# Interface substitutions in a minibinder against a Bacillales regulatory protein

The target is a regulatory protein from Bacillales, or possibly one domain of it. Its site combines nonpolar strand residues with flanking loops and charged helical positions.

Target sequence: MTTLKIGHGNIVIAHRVLTIEEAATETVRRIMRKEQDENRLVDGTAGHKTRSLIFMNSGHVVASAIRKKTLIRRLKEKRSGKNKDGNHVDSE

Starting 90-residue binder: SLREEYEKALKKLEKFIEKHEEDFEDFYIQLGKGKPPKIKGLRIVRVGKAYAYLEEGAENSPAFKEFIELVKELAELYNKIEEEAKKASQ

Computed backbone of the complex, before any changes:
């Protein structure tokens, strides 16, 4: 059971992540707005531009300022147990 | 270093989750700034300057105090790390 750093001091549980999508298209941004209107959007951006949406097993969506590719790499490292060098609290 | 202490604190939280997974399976931790809005299905607990988003009912767990102390430790270390980073950028 490991944690995933999603930027700017925001943390989720790695094995509870279902999927990660880039917030690059109108379709994905419309999903984000809907989740926010339904009070299911957790804002993990600390006020920075949203780059990814993280879909959680709980049914919540977490917004992150970290790009999808970076989050996927971090997630794979956490599931393999390779969290070397304390890859900084909030390195982007 | 502060970063090493922070990683040790994260590992303590990970071990805690493994021991209490039925009560603390779904949570989110916000160590950065921002007052959170209400979120359906989650209880939001302020821990110093941080927020923990917990399953409703987790606050009644016998392990709740331990969880809050772990978040508090993370928040304190995070704030120190951010302050050092701010000084380095001046």
């Amino acid at each position: 059971m490991t944690t995933l750093k999603i930027g700017h001091g925001n943390i989720v549980i790695a094995h509870r992540v279902l999927t990660i999508e880039e917030a690059a298209t109108e379709t994905v941004r419309r999903i984000m707005r809907k989740e926010q209107d339904e009070n299911r959007l957790v804002d993990g951006t600390a006020g920075h531009k949203t780059r990814s949406l993280i879909f959680m097993n709980s049914g919540h969506v977490v917004a992150s300022a970290i790009r999808k590719k970076t989050l996927i790499r971090r997630l794979k490292e956490k599931r393999s147990g390779k969290n070397k060098d304390g890859n900084h609290v909030d390195s982007e | 270093s502060l970063r090493e202490e922070y990683e040790k604190a994260l590992k303590k939280l990970e071990k805690f989750i493994e021991k209490h997974e039925e009560d603390f399976e779904d949570f989110y931790i916000q160590l950065g700034k921002g007052k959170p809005p209400k979120i359906k299905g989650l209880r939001i607990v302020r821990v110093g300057k941080a927020y923990a988003y917990l399953e409703e009912g987790a606050e009644n767990s016998p392990a709740f105090k331990e969880f809050i102390e772990l978040v508090k430790e993370l928040a304190e270390l995070y704030n120190k790390i951010e302050e050092e980073a701010k000084k380095a950028s001046q």

All structures and binding outcomes here are computed predictions, with no measurements behind them. Residues belong to the binder unless labelled as the target's.

## Variant 1

The Y28→S and K38→Y variant is predicted to underperform the starting design by a wide margin. On strand 1, Y28 lies against target V12, M56 and V62, whereas serine only hydrogen-bonds to target H60. Loop residue Y38 gains packing on target N39, apparently too little to compensate.

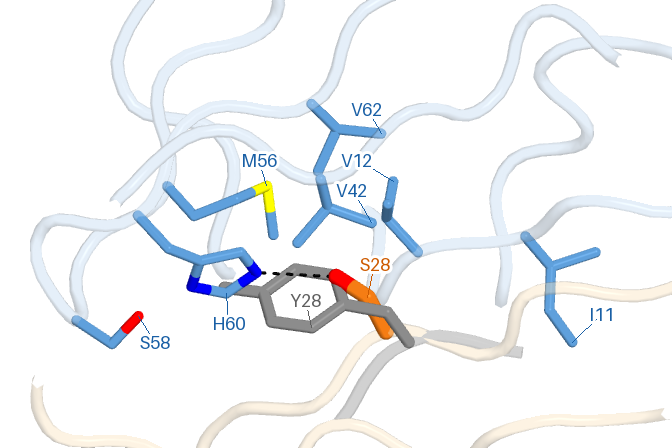
Y28→S near target V12, M56 and V62, with the old side chain gray, the new one orange and target residues blue. In every panel, a dashed line is a polar contact in that particular model; the discussion ignores those that don't recur across predictions.

## Variant 2

The computed affinity of the Y28→M and Q30→P variant comes out behind the start. Methionine keeps target V62 but exchanges its other partners for target V42 and H60. Proline may distort strand 1, since neighbouring L31 loses its backbone hydrogen bond to target G9.

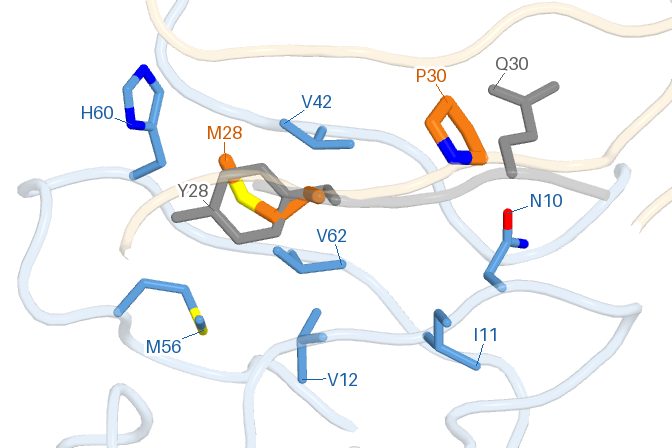
Y28→M and Q30→P near target N10, V42 and V62.

## Variant 3

Introducing R3→K and I39→S gives much looser predicted binding. Loop position 39 trades nonpolar contact with target V42 for a hydrogen bond to target H60, plausibly a poor exchange. In helix 1, K3 newly reaches target V89.

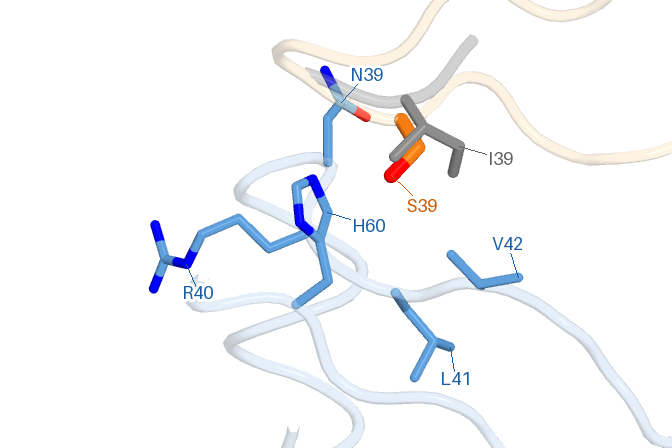
I39→S near target V42 and H60.

## Variant 4

Together, R3→K, E25→P and D26→A leave the complex's modelled stability about unchanged. Both loop salt bridges to target R16 disappear, perhaps offset by new backbone hydrogen bonds to target R16 and I13. K3 makes no lasting contact, and the starting design is retained.

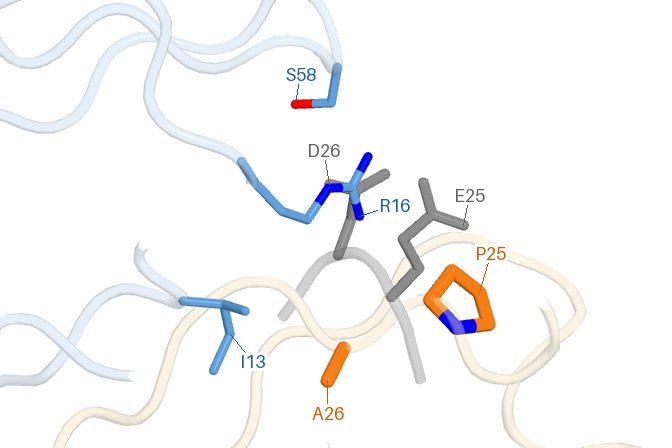
E25→P and D26→A near target I13, R16 and S58.

## Variant 5

The F27→L and K40→R variant is predicted to outperform the start. On strand 1, leucine rests against target I13 as phenylalanine does, while loop residue R40 preserves the backbone bonds to target N39 and H60. These unchanged contacts do not explain the gain. Both substitutions are carried forward.

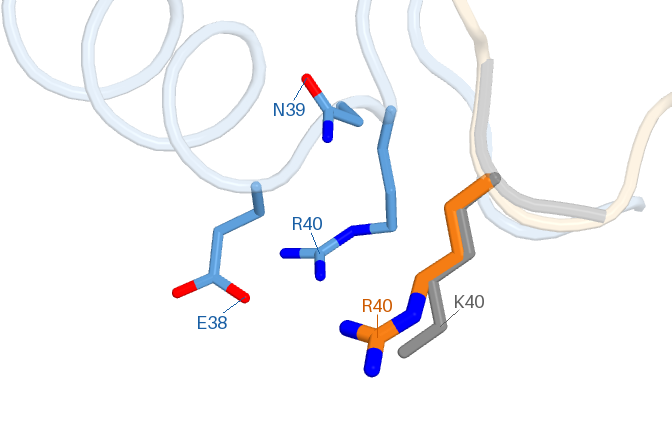
K40→R near target E38, N39 and R40.

## Variant 6

With Y28→L and Y53→L, computed affinity falls behind the best design so far. L28 contacts target V12, V42 and V62, but loses target M56 and lacks the hydroxyl that bonds to target S58. Position 53, on strand 3, still meets target V42, making position 28 the likelier cause.

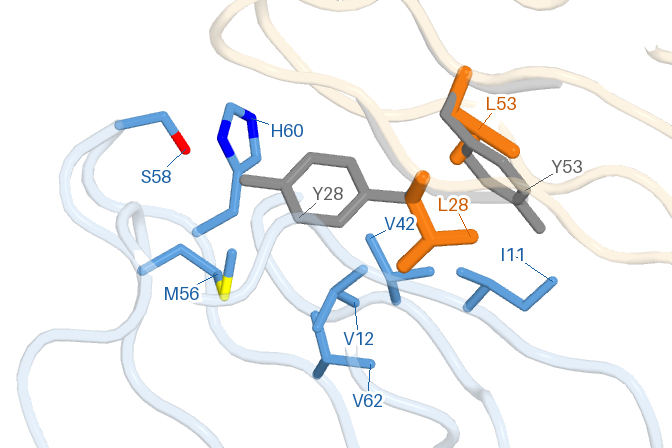
Y28→L and Y53→L near target V12, V42 and M56.

## Variant 7

If we introduce L27→F, Y28→F and K38→E, we expect looser binding. F28 gains target V42 but gives up target M56 and S58. Position 27 still contacts target I13, and position 38 only grazes target N39. Because an earlier substitution is also reversed, the loss cannot be assigned to F28.

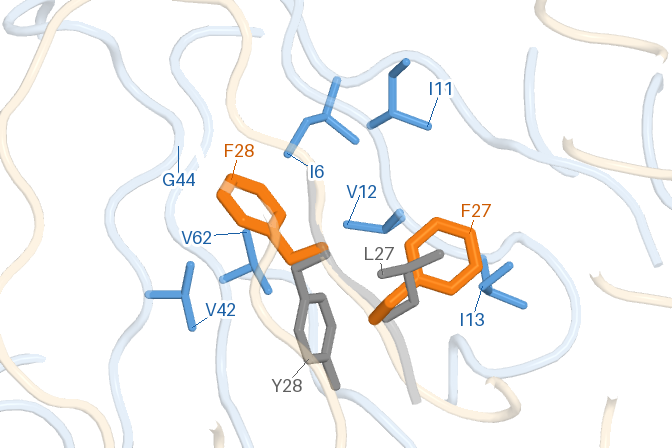
L27→F and Y28→F near target V12, I13 and V42.

## Variant 8

Combining Y6→D, L10→M and L42→M leaves predicted stability about the same. In helix 1, D6 takes over E7's salt bridge to target K5, and the longer M10 reaches beyond target T3 to target K5 and I11. M42 keeps the loop contact with target H60. None is carried forward.

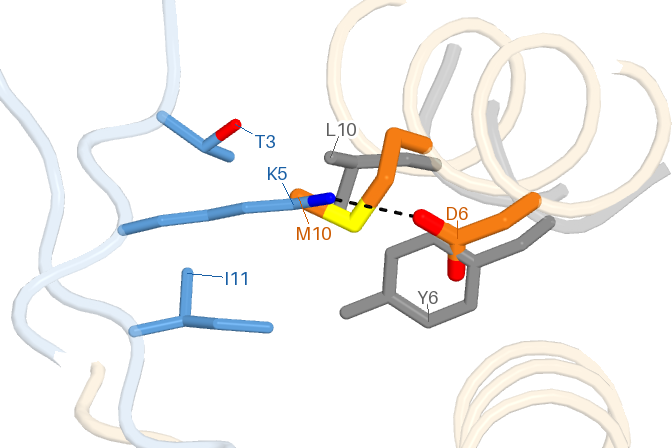
Y6→D and L10→M near target T3, K5 and I11.

## Variant 9

The E14→V and E21→Q variant is predicted to greatly underperform the best design so far. From helix 1, E14 hydrogen-bonds to both the backbone and side chain of target T3. Short, nonpolar valine can do neither, which probably explains the loss, since Q21 preserves the loop contact with target M1.

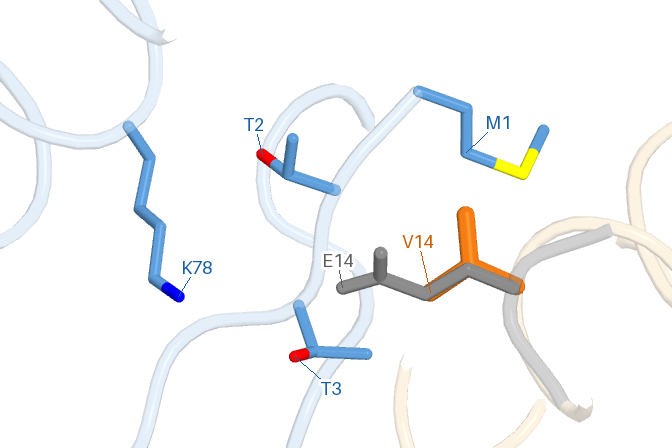
E14→V near target T2, T3 and K78.

## Variant 10

The computed affinity of the E21→S, D26→T and Y28→K variant comes out about even. Lysine's long hydrocarbon stem covers target V12, V42 and V62, while its amine bonds to target N10 and the backbone of target D43. T26 replaces a salt bridge to target R16 with a backbone bond, and S21 releases target M1. The set is not retained.

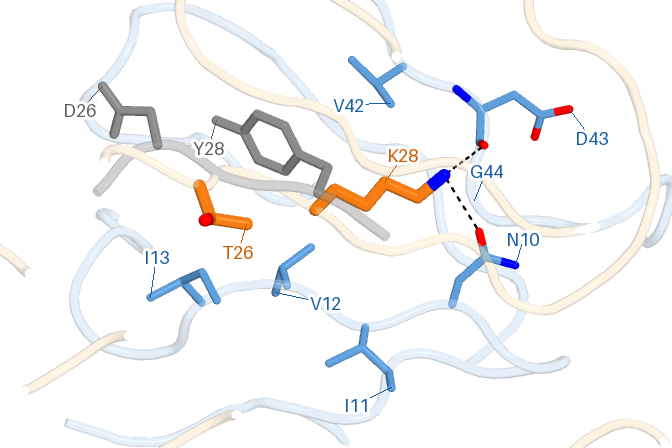
D26→T and Y28→K near target N10, V12, I13 and D43.

## Variant 11

Introducing Y6→N and E18→G gives much looser predicted binding. Position 6 is peripheral with either residue, but glycine removes E18's packing and hydrogen bond with target M1. Its flexibility may also weaken helix 1.

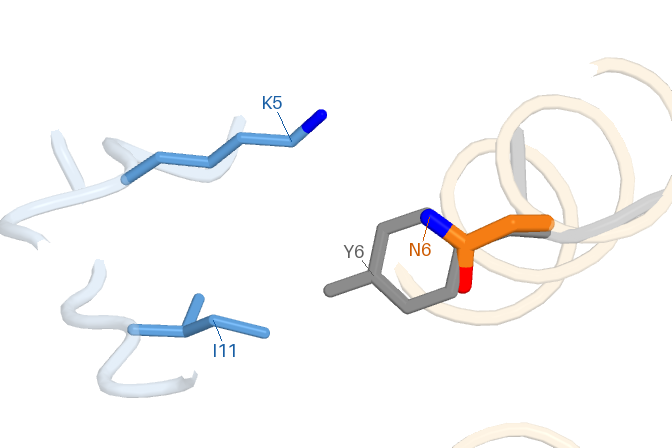
Y6→N near target K5 and I11.

## Variant 12

Together, K33→Y and L74→F strongly destabilize the modelled complex. Both add contacts: loop residue Y33 with target D43 and A46, and F74, in helix 2, with target I11. However, L31 loses its backbone bond to target G9, suggesting that the extra bulk shifts the interface.

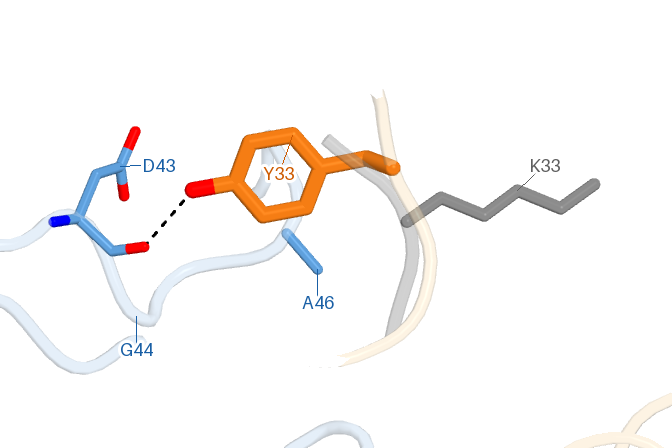
K33→Y near target D43, G44 and A46.

## Variant 13

The K11→D and L27→Y variant is predicted to fall far short of the best design so far. Y27 still lies against target I13, and position 11, in helix 1, loses only a glancing contact with target N83. The contacts do not account for so large a drop.

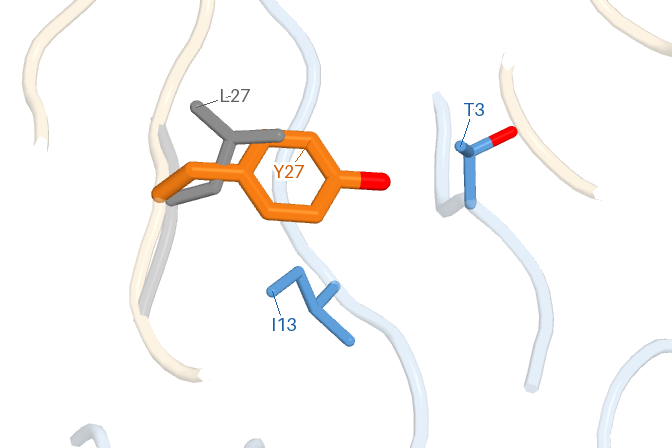
L27→Y near target T3 and I13.

## Variant 14

With D26→S, Y28→F and R40→P, computed affinity comes out far behind. Proline has no amide hydrogen, and the backbone bond from position 40 to target N39 disappears. Serine forfeits D26's salt bridge to target R16. These losses may outweigh F28's broader packing, which extends to target N10, V42 and G44.

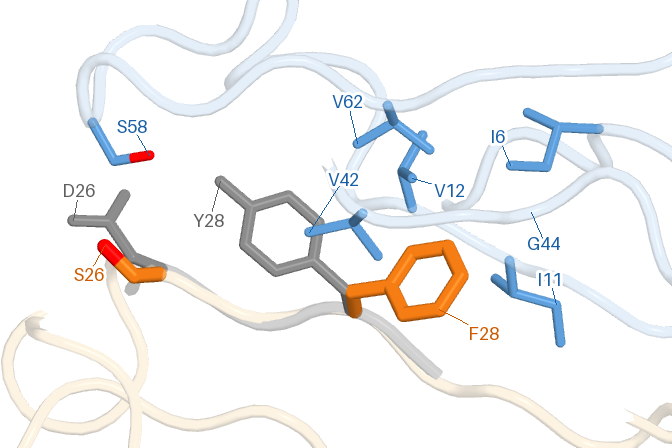
D26→S and Y28→F near target V12, V42 and S58.

## Variant 15

If we introduce E7→F, G32→A and L42→E, we expect much looser binding. In helix 1, F7 abandons the salt bridge with target K5 and contacts target N87. E42 adds a hydrogen bond to target H60, although burying its charge may be costly. Loop position 32 still only brushes target H8 and G9.

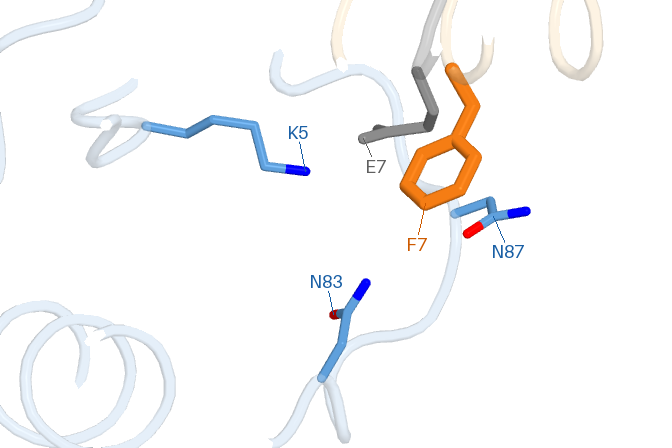
E7→F near target K5, N83 and N87.

## Variant 16

Combining E25→S, Y28→F and L42→Y stabilizes the modelled complex. F28 spreads across target I6, N10, I11, V12, V42 and V62, a largely nonpolar surface suited to its ring. S25 hydrogen-bonds to target R16 in place of a salt bridge, Y42 keeps contact with target H60, and G32 gains a backbone bond to target H8. All three substitutions are carried forward, though their individual contributions are unresolved.

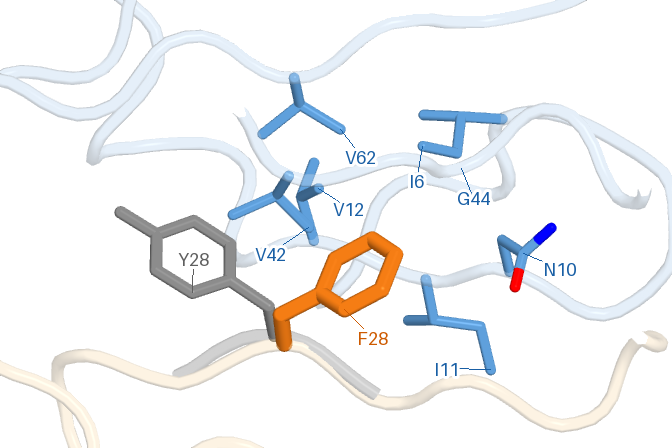
Y28→F near target I6, N10, I11, V12, V42 and V62.

## Variant 17

The Q30→M and R40→K variant is predicted to underperform the new best design so far. M30 settles against target N10, while F28 loses target N10 and I11, and L31 loses its bond to target G9. K40 reproduces arginine's contacts, so crowding by methionine is a possible cause.

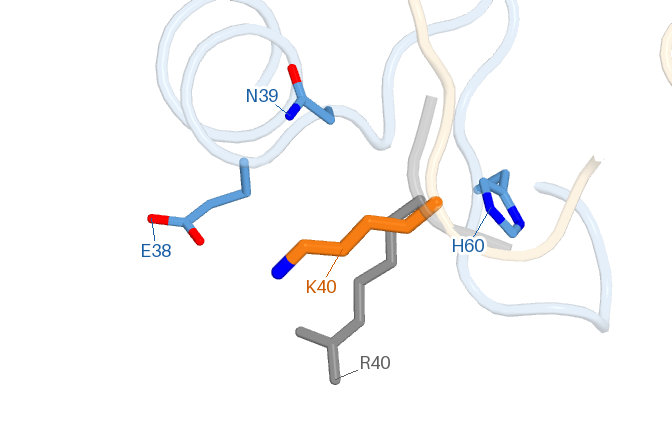
R40→K near target E38, N39 and H60.

## Variant 18

The computed affinity of the R40→E and Y42→L variant comes out behind. Glutamate removes the like-charge pairing with target R40, which would ordinarily help, and leucine still meets target H60. The cost may lie elsewhere, as S25 loses its hydrogen bonds to target R16, although D26 regains a salt bridge there.

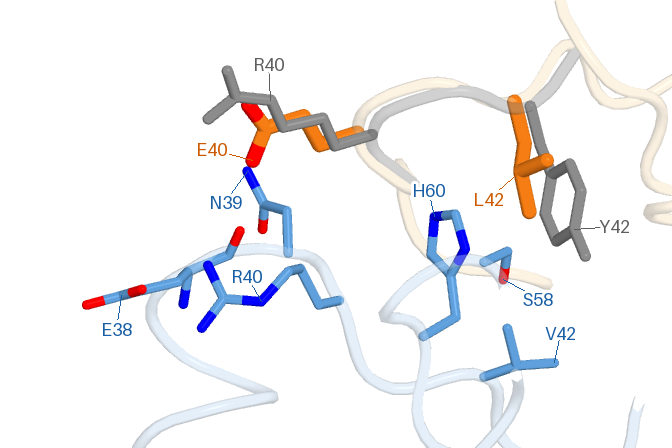
R40→E and Y42→L near target N39, R40 and H60.

## Variant 19

Introducing D26→S, F28→I and R40→G gives much looser predicted binding. The shorter, branched I28 reaches only target V12 and V42. S26 largely withdraws from target R16, and G40 keeps its backbone bonds but no longer packs against target N39. Reduced packing at all three positions probably contributes.

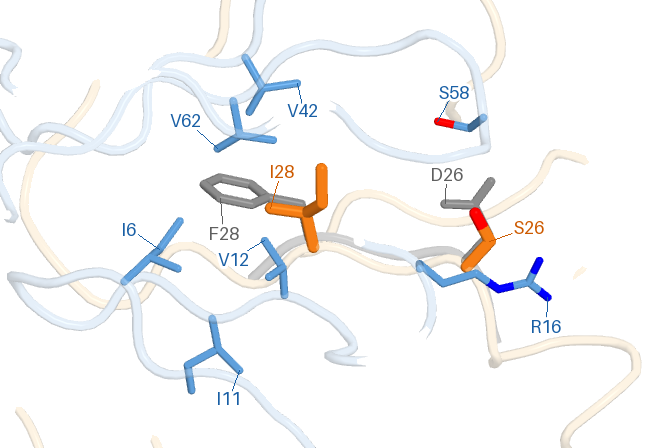
D26→S and F28→I near target V12, R16 and V42.

## Final design

Variant 16 is the best overall, with predicted binding far better than the start. It carries E25→S, F27→L, Y28→F, K40→R and L42→Y.

Final sequence: SLREEYEKALKKLEKFIEKHEEDFSDLFIQLGKGKPPKIRGYRIVRVGKAYAYLEEGAENSPAFKEFIELVKELAELYNKIEEEAKKASQ

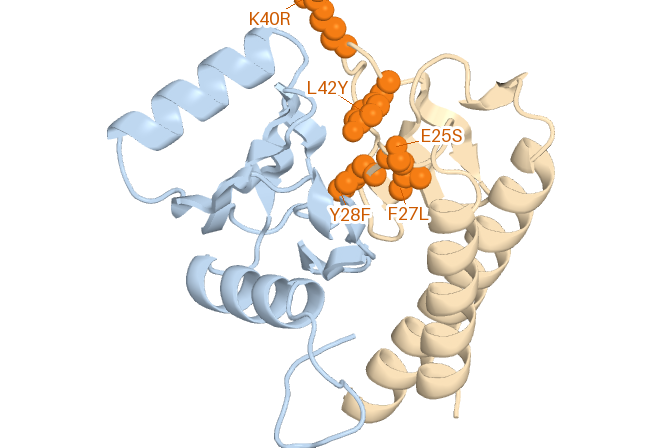
The final complex, with the target pale blue, the binder pale orange and side chains that differ from the start as orange spheres.

## What the target wants from a binder

The predictions favor backbone pairing of I29, L31 and G32 with target I11, G9 and H8, and a side chain at position 28 long enough to span target V12, V42 and V62. Phenylalanine serves there in one combination but not in two others, and lysine is tolerated in one.

Around this core, they favor leucine at 27 against target I13, nonpolar I39 against target V42, arginine at 40 beside target N39, and tyrosine at 42 against target H60. Polar contacts complete the interface: glutamate at 14 for target T3, an acidic residue near target K5, and hydrogen bonds from positions 25 or 26 to target R16, where salt bridges appear replaceable.

The predictions disfavor short side chains at 28, serine at 39, valine at 14, glycine at 18, proline at 30 or 40, and added bulk at 33 and 74. Every variant combines substitutions, so these preferences remain inferences.